# A helical minibinder for a DUF721 domain-containing protein

## The starting design

The starting design is an 83-residue helical minibinder directed at a DUF721 domain-containing protein from a Saprospiraceae bacterium. Every structure and binding outcome described here is a prediction from models of the two proteins together, and none is a measurement.

Target sequence: MKRQNDQHIGAILGELVQQRKLKHKLYVKKVQSYWCEAMGPMIAEGTRNIEIQRQVLCLSVPSSTLRQELNLCRQEIIEKLNAHLGESYLKDLRFV

Starting binder sequence: DDLPLRIMRRVLEREYEELKEKYESAGPEDKPEIIDEIKEVIYEHLDSVFDYARKDPEEYREEIRRILRILRKFIDLLDRVLQ

This is the structural model for those sequences.
């Protein structure tokens, strides 16, 4: 009984971990493919990299002026991307 | 929506002030670089302005007009550099 319960719990936890990994990969790809449409070609060309870490959008933007202006609009950006994802998945924005 | 244009406008405003300051502290040997920077800014932004104007001129009208006013300042700055 204990061994069978441990195996059942382990299988459920494994499935939950796999589902979170898949969702993460899908949402990263969705955001990356949507970025140019959302922000336009000029801002997209100024963005070197887009990642998500622990539900935080991580942008690599070399221009300090563009970073400052994007940061001022962080909430609107997060809302626009979350609307595209269909849920409030992104919690914050950070520059790396 | 006009979020990308609002960001572009504010970046452009900052770029104008920085380039104007650079011109005001420049000597004659710096003028060709300043002229090149004015060209780069104008060309970079014009395609976007026309793309948004073609896409939906009514939705983007206000921000496009604000951007055009700033681009006019870059043209005026070029005029000052050539004097």
């Amino acid at each position: 009984m204990k061994r069978q319960n441990d195996q059942h719990i382990g299988a459920i936890l494994g499935e939950l971990v796999q589902q979170r990994k898949l969702k993460h990969k899908l949402y990263v790809k969705k955001v990356q493919s949507y970025w140019c449409e959302a922000m336009g070609p000029m801002i997209a060309e100024g963005t070197r990299n887009i990642e998500i870490q622990r539900q935080v959008l991580c942008l690599s933007v070399p221009s300090s002026t563009l970073r400052q202006e994007l940061n001022l609009c962080r909430q609107e950006i997060i809302e626009k991307l979350n609307a595209h994802l269909g849920e409030s998945y992104l919690k914050d924005l950070r520059f790396v | 929506d006009d979020l990308p244009l609002r960001i572009m406008r504010r970046v452009l405003e900052r770029e104008y002030e920085e380039l104007k300051e650079k011109y005001e502290s420049a000597g004659p040997e710096d003028k060709p670089e300043i002229i090149d920077e004015i060209k780069e800014v104008i060309y970079e932004h014009l395609d976007s302005v026309f793309d948004y104007a073609r896409k939906d001129p009514e939705e983007y009208r206000e921000e496009i007009r604000r951007i055009l006013r700033i681009l006019r300042k870059f043209i005026d700055l070029l005029d000052r550099v050539l004097q």

Binder helix 1 supplies most of the interface. Its Leu3, Pro4, Ile7, Met8 and Val11 cover a largely nonpolar target surface that includes Met39, Met42, Ile43, Leu66, Leu70, Cys73 and Ile77. Alongside, the binder's Asp1, Arg6 and Arg10 form salt bridges with the target's Lys80, Glu76 and Glu69, respectively, and binder Arg14 rests on target Thr65. Helix 2 touches target Met42 through Glu44 and His45.

Each variant is made from, and compared with, the parent sequence, meaning the most favorable design up to that point. Substitutions always refer to the binder.

## Helices 1 and 2 around target Met39 to Met42

Asp51→Tyr, in helix 2, is predicted to be helpful. The aspartate has no steady contact with the target, whereas the tyrosine packs against target Pro41. Aromatic rings sit well on proline rings, and this added surface probably explains the gain. Tyr51 joins the parent sequence.

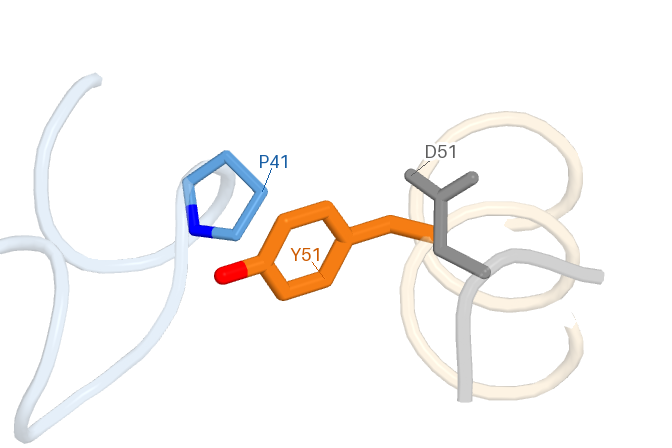
Asp51→Tyr beside target Pro41, with the old side chain in gray, the new one in orange and the target in blue. Here and below, any dashes link polar atoms that lie close in one sampled model; the text goes by what most predictions agree on, which may be fewer bonds.

With Pro4→Ala, Met8→Gln and Tyr52→Phe together, predicted affinity rises. In helix 1, Ala4 and Gln8 keep their predecessors' contacts with target Met39 and Met42, respectively. In helix 2, Tyr52 only grazes the target, while Phe52 settles onto its Met39 and Gly40, perhaps because a ring without a hydroxyl suits that nonpolar spot. Binder Ser48 also gains a hydrogen bond to the backbone of target Met42, and binder Ile7 reaches target Glu69. Less favorably, binder Leu3 leaves target Met39 and binder Asp47 comes near the like-charged target Glu45. No substitution can be credited individually, and all three are carried forward.

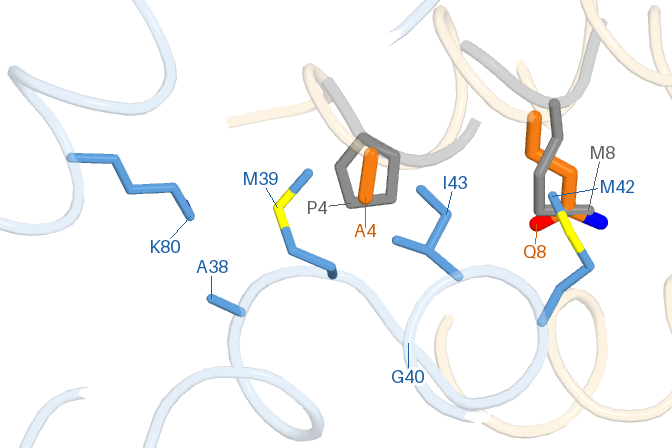
Pro4→Ala and Met8→Gln near target Met39, Met42 and Ile43.

The combination of Asp1→Glu, Ser48→Asn and Phe52→Glu is expected to hurt. Glu1 loses the salt bridge to target Lys80 despite keeping the charge. Asn48 preserves the backbone hydrogen bond and adds packing on target Pro41 and Met42, but Glu52 only brushes target Gly40, and binder Tyr51 and Lys55 lose the hydrogen bonds they make to the backbone of target Glu37 in the parent. A carboxylate is plausibly a poor replacement for a ring lying on methionine. The parent sequence stands.

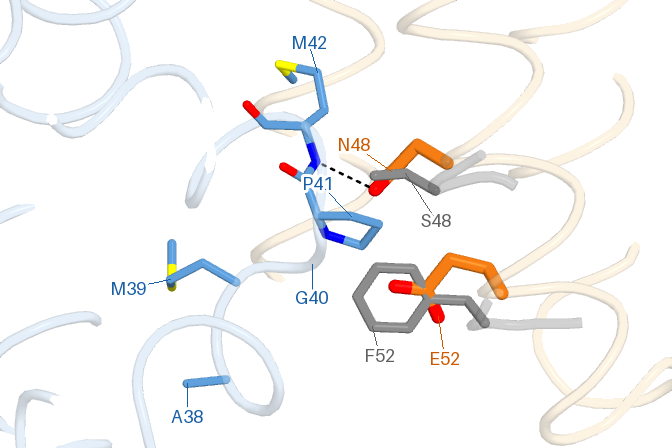
Ser48→Asn and Phe52→Glu along the target stretch from Ala38 to Met42.

Predicted binding is reduced by Leu3→Phe, Ala4→Val and Phe52→Trp, each of which enlarges a nonpolar side chain. Phe3 adds target Met39 and Lys80 to the leucine's contacts, while Val4 and Trp52 touch the same residues as before. However, binder Arg6 loses its salt bridge to target Glu76, and binder Ser48 trades its hydrogen bond for packing. The extra bulk may shift the binder enough to disturb these polar pairings. The variant is dropped.

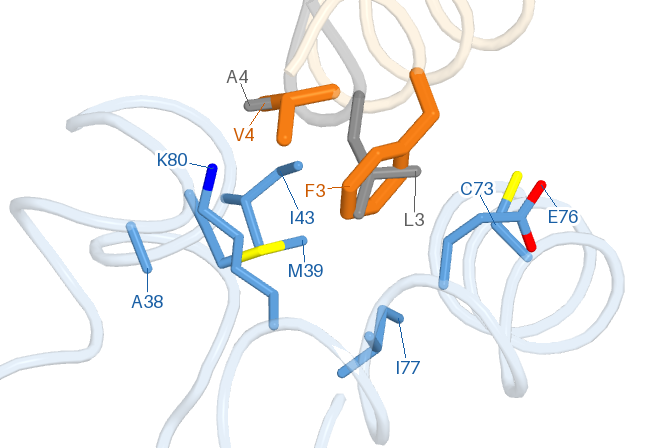
Leu3→Phe and Ala4→Val near target Met39, Cys73, Glu76, Ile77 and Lys80.

For Gln8→Arg, Glu18→Pro and Glu44→Arg, predicted affinity falls sharply. Arg8 lies on target Met42 and Ile43, and Arg44 also lies on Met42, bringing positive charges together over a nonpolar patch. Pro18 gives up the glutamate's hydrogen bond to target Thr65 and, lacking a backbone NH, probably strains helix 1. The hydrogen bonds from binder Ser48 and Tyr51 disappear too. The like-charge contacts of binder positions 44 and 47 with target Glu45 are gone, but that evidently does not compensate, and none of the substitutions is kept.

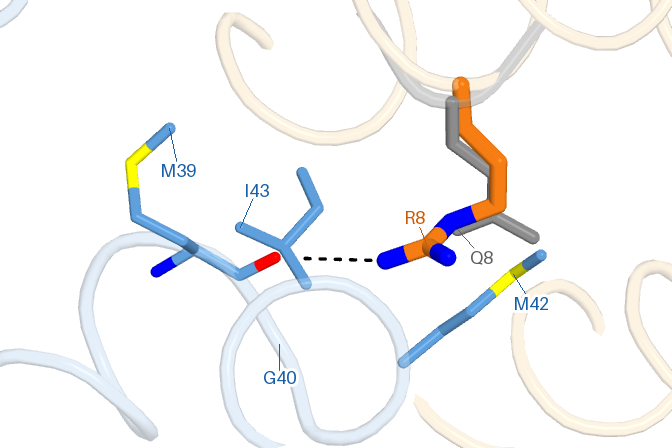
Gln8→Arg beside target Met42 and Ile43.

## Along helix 1 and the neighboring face of helix 2

A variant carrying Arg14→Ser, Ser48→Phe and Phe52→Ile is predicted to be very harmful. In the parent sequence, Arg14 packs on target Thr65, hydrogen-bonds to target Gln68 and forms a salt bridge with target Glu69. Serine is too short to do all this, Phe48 has no hydroxyl to offer the target backbone, and Ile52 lacks the ring that covers target Met39 and Gly40. The model cannot place this binder reliably, so these are inferences from the old contacts alone. The variant is discarded.

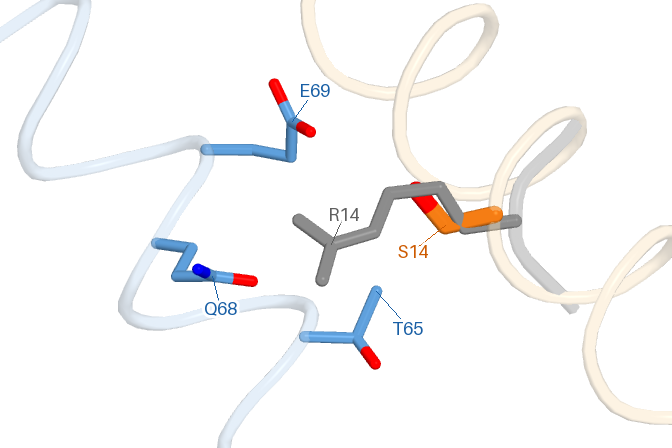
Arg14→Ser with target Thr65, Gln68 and Glu69.

Asp1→Tyr, Leu3→Phe and Asp47→Arg are together expected to hurt badly. Tyr1 rests against target Lys80 but cannot form the aspartate's salt bridge, and Phe3 again spreads onto target Met39 and Lys80. Arg47 replaces a repulsion from target Glu45 with a salt bridge, which looks favorable in itself. The cost may therefore lie at the N-terminus, although the variant does not separate the substitutions. The parent sequence is retained.

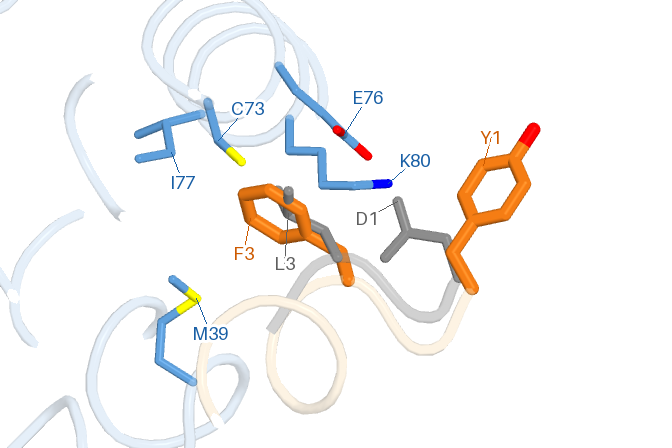
Leu3→Phe and Asp1→Tyr near target Met39, Cys73, Glu76, Ile77 and Lys80.

Glu15→Leu leaves predicted binding essentially unchanged. Although the position is in helix 1, neither side chain makes a steady contact with the target, so the added nonpolar surface has no partner there. Glu15 stays.

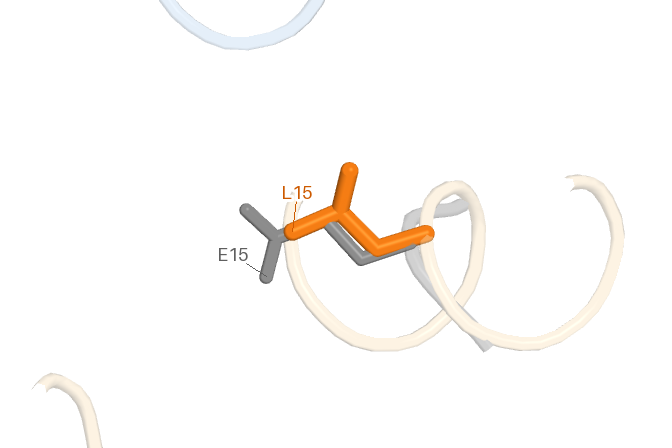
Glu15→Leu, with no target residue near enough to be drawn.

Predicted affinity falls with Val11→Lys, Glu18→Ala and Lys55→Leu. Lys11 keeps target Thr65 and Leu66 and swaps target Glu69 for Met42, placing a charge by nonpolar residues without gaining a salt bridge. Ala18 cannot hydrogen-bond to target Thr65, nor Leu55 to the backbone of target Glu37, and binder Ser48 loses its bond as well. Either the misplaced charge or the lost hydrogen bonds could account for the result, and the variant is set aside.

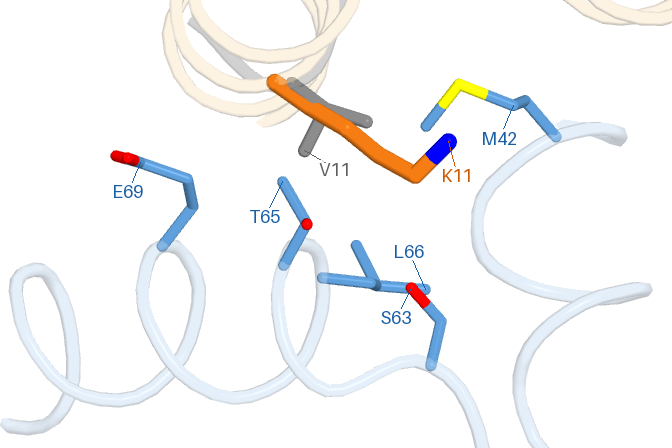
Val11→Lys among target Met42, Thr65, Leu66 and Glu69.

## Helices 2 and 3 and the N-terminus

His45→Asn, in helix 2, is predicted to be harmless, though it brings no gain. The histidine's packing on target Met42 is lost, along with the hydrogen bond from binder Ser48. Neither seems essential, which cautions against blaming earlier losses on the Ser48 bond alone. The parent keeps His45.

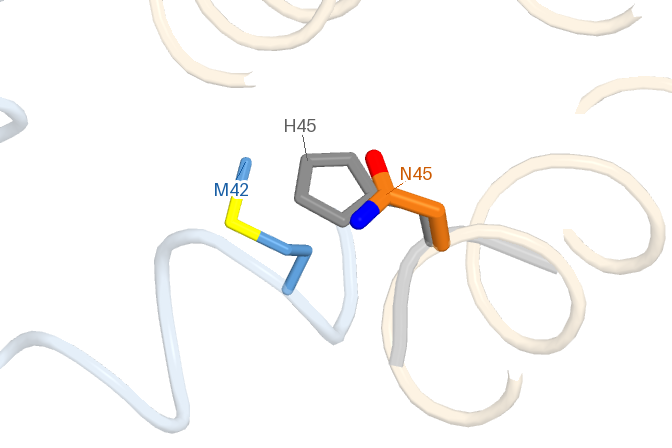
His45→Asn next to target Met42.

Predicted binding is also about the same after Ile70→Val. This binder position is in helix 3 and has no steady target contact with either side chain, so removing a methyl group apparently matters little. The substitution is not adopted.

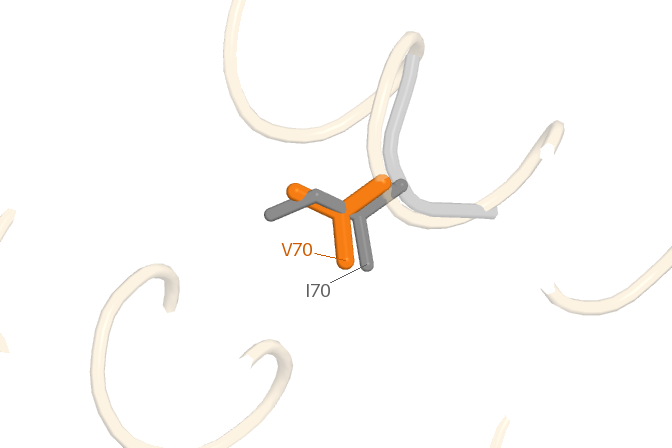
Ile70→Val in the binder, with no target residue close enough to show.

Together, Asp1→Trp, Ala4→Gly and His45→Ser are predicted to be harmful. Trp1 lies across target Tyr34, Ala38, Met39 and Lys80, but at the price of the salt bridge. Gly4 makes only glancing contact with target Met39 and Ile43, and glycine tends to weaken helices. Ser45 leaves target Met42, a loss tolerated with asparagine, so positions 1 and 4 are the likelier causes. The parent sequence remains as it is.

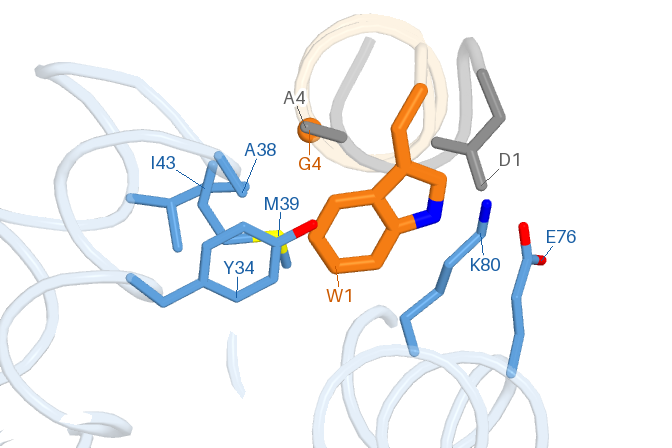
Asp1→Trp and Ala4→Gly near target Tyr34, Ala38, Met39, Ile43 and Lys80.

Arg61→Gly is expected neither to help nor to hurt. Neither residue at this helix 3 position engages the target, which fits the lack of effect. The parent continues with Arg61.

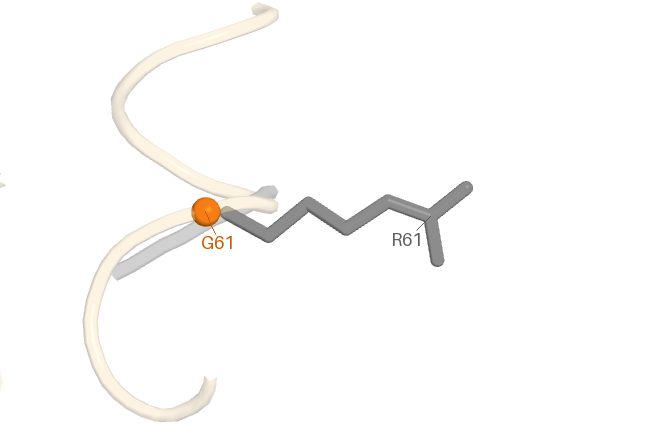
Arg61→Gly, with no target residue within drawing range.

## Helix 1 against target Thr65 to Lys80

With Arg6→Asn, Val11→Met and Arg14→Tyr, predicted binding is greatly reduced. Asn6 loses the salt bridge to target Glu76. Tyr14 still rests on target Thr65 but gives up the polar bonds to target Gln68 and Glu69. Met11 touches the same residues as the valine, while binder Ile7 slips off target Glu69 and Leu70. Removing arginines from this acidic flank is a likely cause, possibly compounded by the poorer seating of Ile7. The variant is not kept.

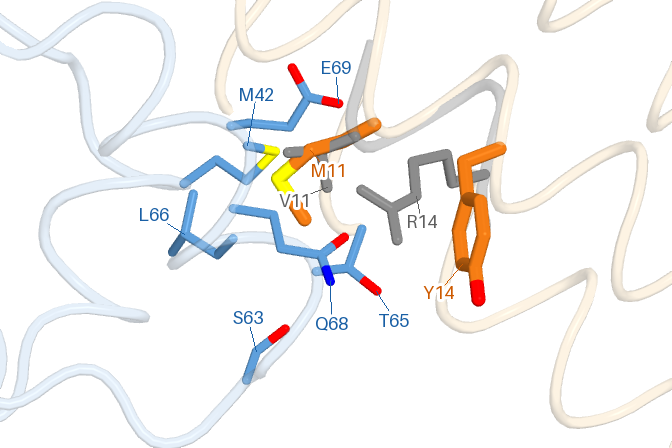
Val11→Met and Arg14→Tyr near target Thr65, Leu66, Gln68 and Glu69.

Leu3→Gln, Ala4→Ser and Arg6→Lys bring a steep fall in predicted affinity. Leu3 packs on target Cys73, Glu76 and Ile77, whereas the polar Gln3 hardly reaches the site. Lys6 is still positive, yet does not hold the salt bridge to target Glu76. Ser4 stays on target Met39 and adds a hydrogen bond to the backbone of target Ala38, but binder Ser48 and Tyr51 lose their backbone bonds. The new bond seems a poor exchange for the lost packing and charge pairing, and the parent sequence stands.

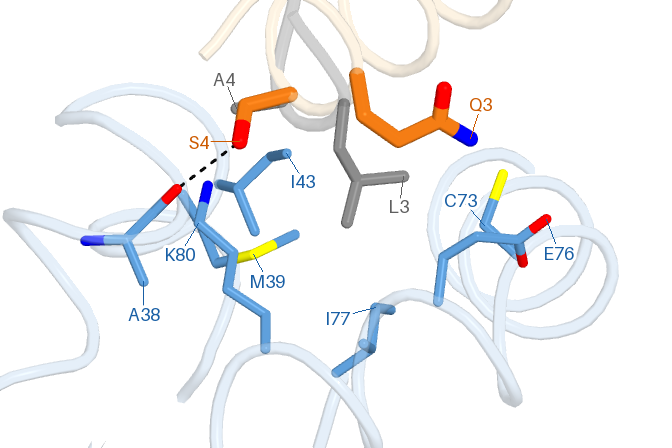
Ala4→Ser and Leu3→Gln near target Ala38, Met39, Cys73, Glu76 and Ile77.

Ile7→Leu on its own is expected to hurt. Both side chains pack on target Ile43, Glu69, Leu70 and Cys73, so the contacts do not explain the difference. Isoleucine branches closer to the backbone and may simply fit this pocket more closely. Ile7 is retained.

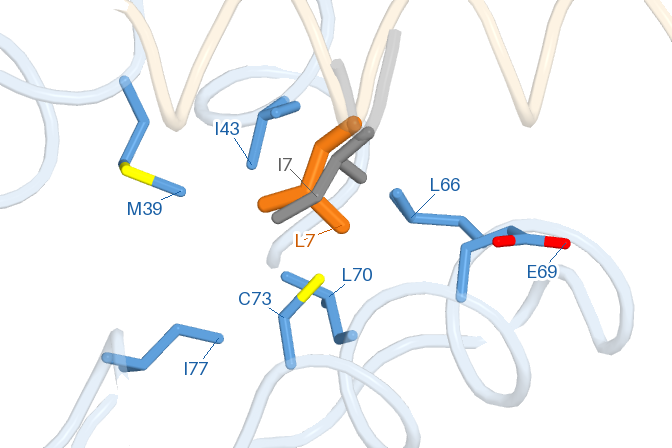
Ile7→Leu among target Ile43, Leu66, Glu69, Leu70 and Cys73.

## Helix 2 beside target Glu45, and helix 3

Predicted binding is improved by Glu44→Ile, Asp47→Lys, Arg61→Gly and Leu71→Ile. In the parent sequence, Glu44 and Asp47 both sit near the negative charge of target Glu45. Ile44 removes its share of that repulsion and packs on target Pro41, Met42 and Glu45, while Lys47 forms a salt bridge with target Glu45 and rests on target Pro41. Binder Ile7 loses its touch on target Glu69.

Gly61 and Ile71, in helix 3, make no steady target contact, and Gly61 has no clear effect alone, so the helix 2 pair probably drives the gain. A positive charge is not enough by itself, since the variants with Arg44 or Arg47 fare badly alongside their other substitutions. All four substitutions are carried forward.

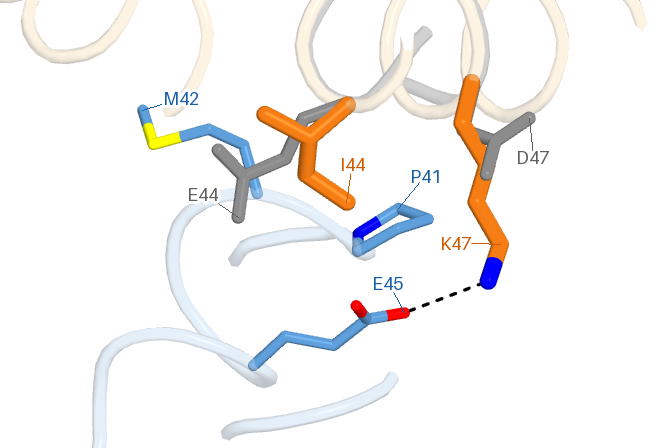
Glu44→Ile and Asp47→Lys against target Pro41, Met42 and Glu45.

## The resulting design

That last variant is the best design overall. Its predicted binding is far better than that of the starting design, and its interface is modeled with confidence. It carries Pro4→Ala, Met8→Gln, Glu44→Ile, Asp47→Lys, Asp51→Tyr, Tyr52→Phe, Arg61→Gly and Leu71→Ile.

Final binder sequence: DDLALRIQRRVLEREYEELKEKYESAGPEDKPEIIDEIKEVIYIHLKSVFYFARKDPEEYGEEIRRILRIIRKFIDLLDRVLQ

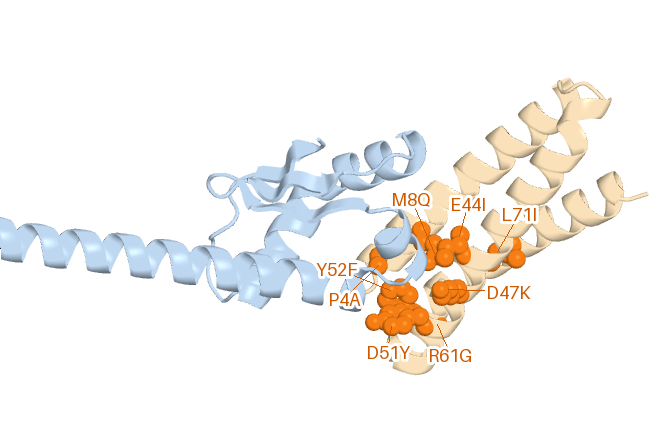
The whole final complex, with the target in pale blue, the binder in pale orange and the side chains that differ from the start as orange spheres.

## What the target wants from a binder

On binder helix 1, the predictions favor modestly sized nonpolar side chains: Leu3 on target Cys73 and Ile77, Ala4 on target Met39, Val11 on target Leu66, and Ile7, in preference to leucine, between target Ile43 and Leu70. They favor complementary charges alongside, with binder Asp1 facing target Lys80, Arg6 facing target Glu76, and Arg10 and Arg14 facing target Glu69. Binder Glu18 adds a hydrogen bond to target Thr65.

On helix 2, they favor aromatic Tyr51 and Phe52 over the target's Met39 to Pro41, and nonpolar Ile44 with positive Lys47 beside target Glu45. Binder positions 15, 45, 61 and 70 tolerate the substitutions tried singly.

The predictions disfavor extra bulk at binder positions 3 and 4, a polar residue at 3, charges over the target's nonpolar patch, acids near target Glu45, proline or glycine in helix 1, and any trade of the flanking salt bridges for more packing. Of the preferences above, only Tyr51 and Ile7 are supported by single substitutions, and the rest are inferred from contacts and combined changes.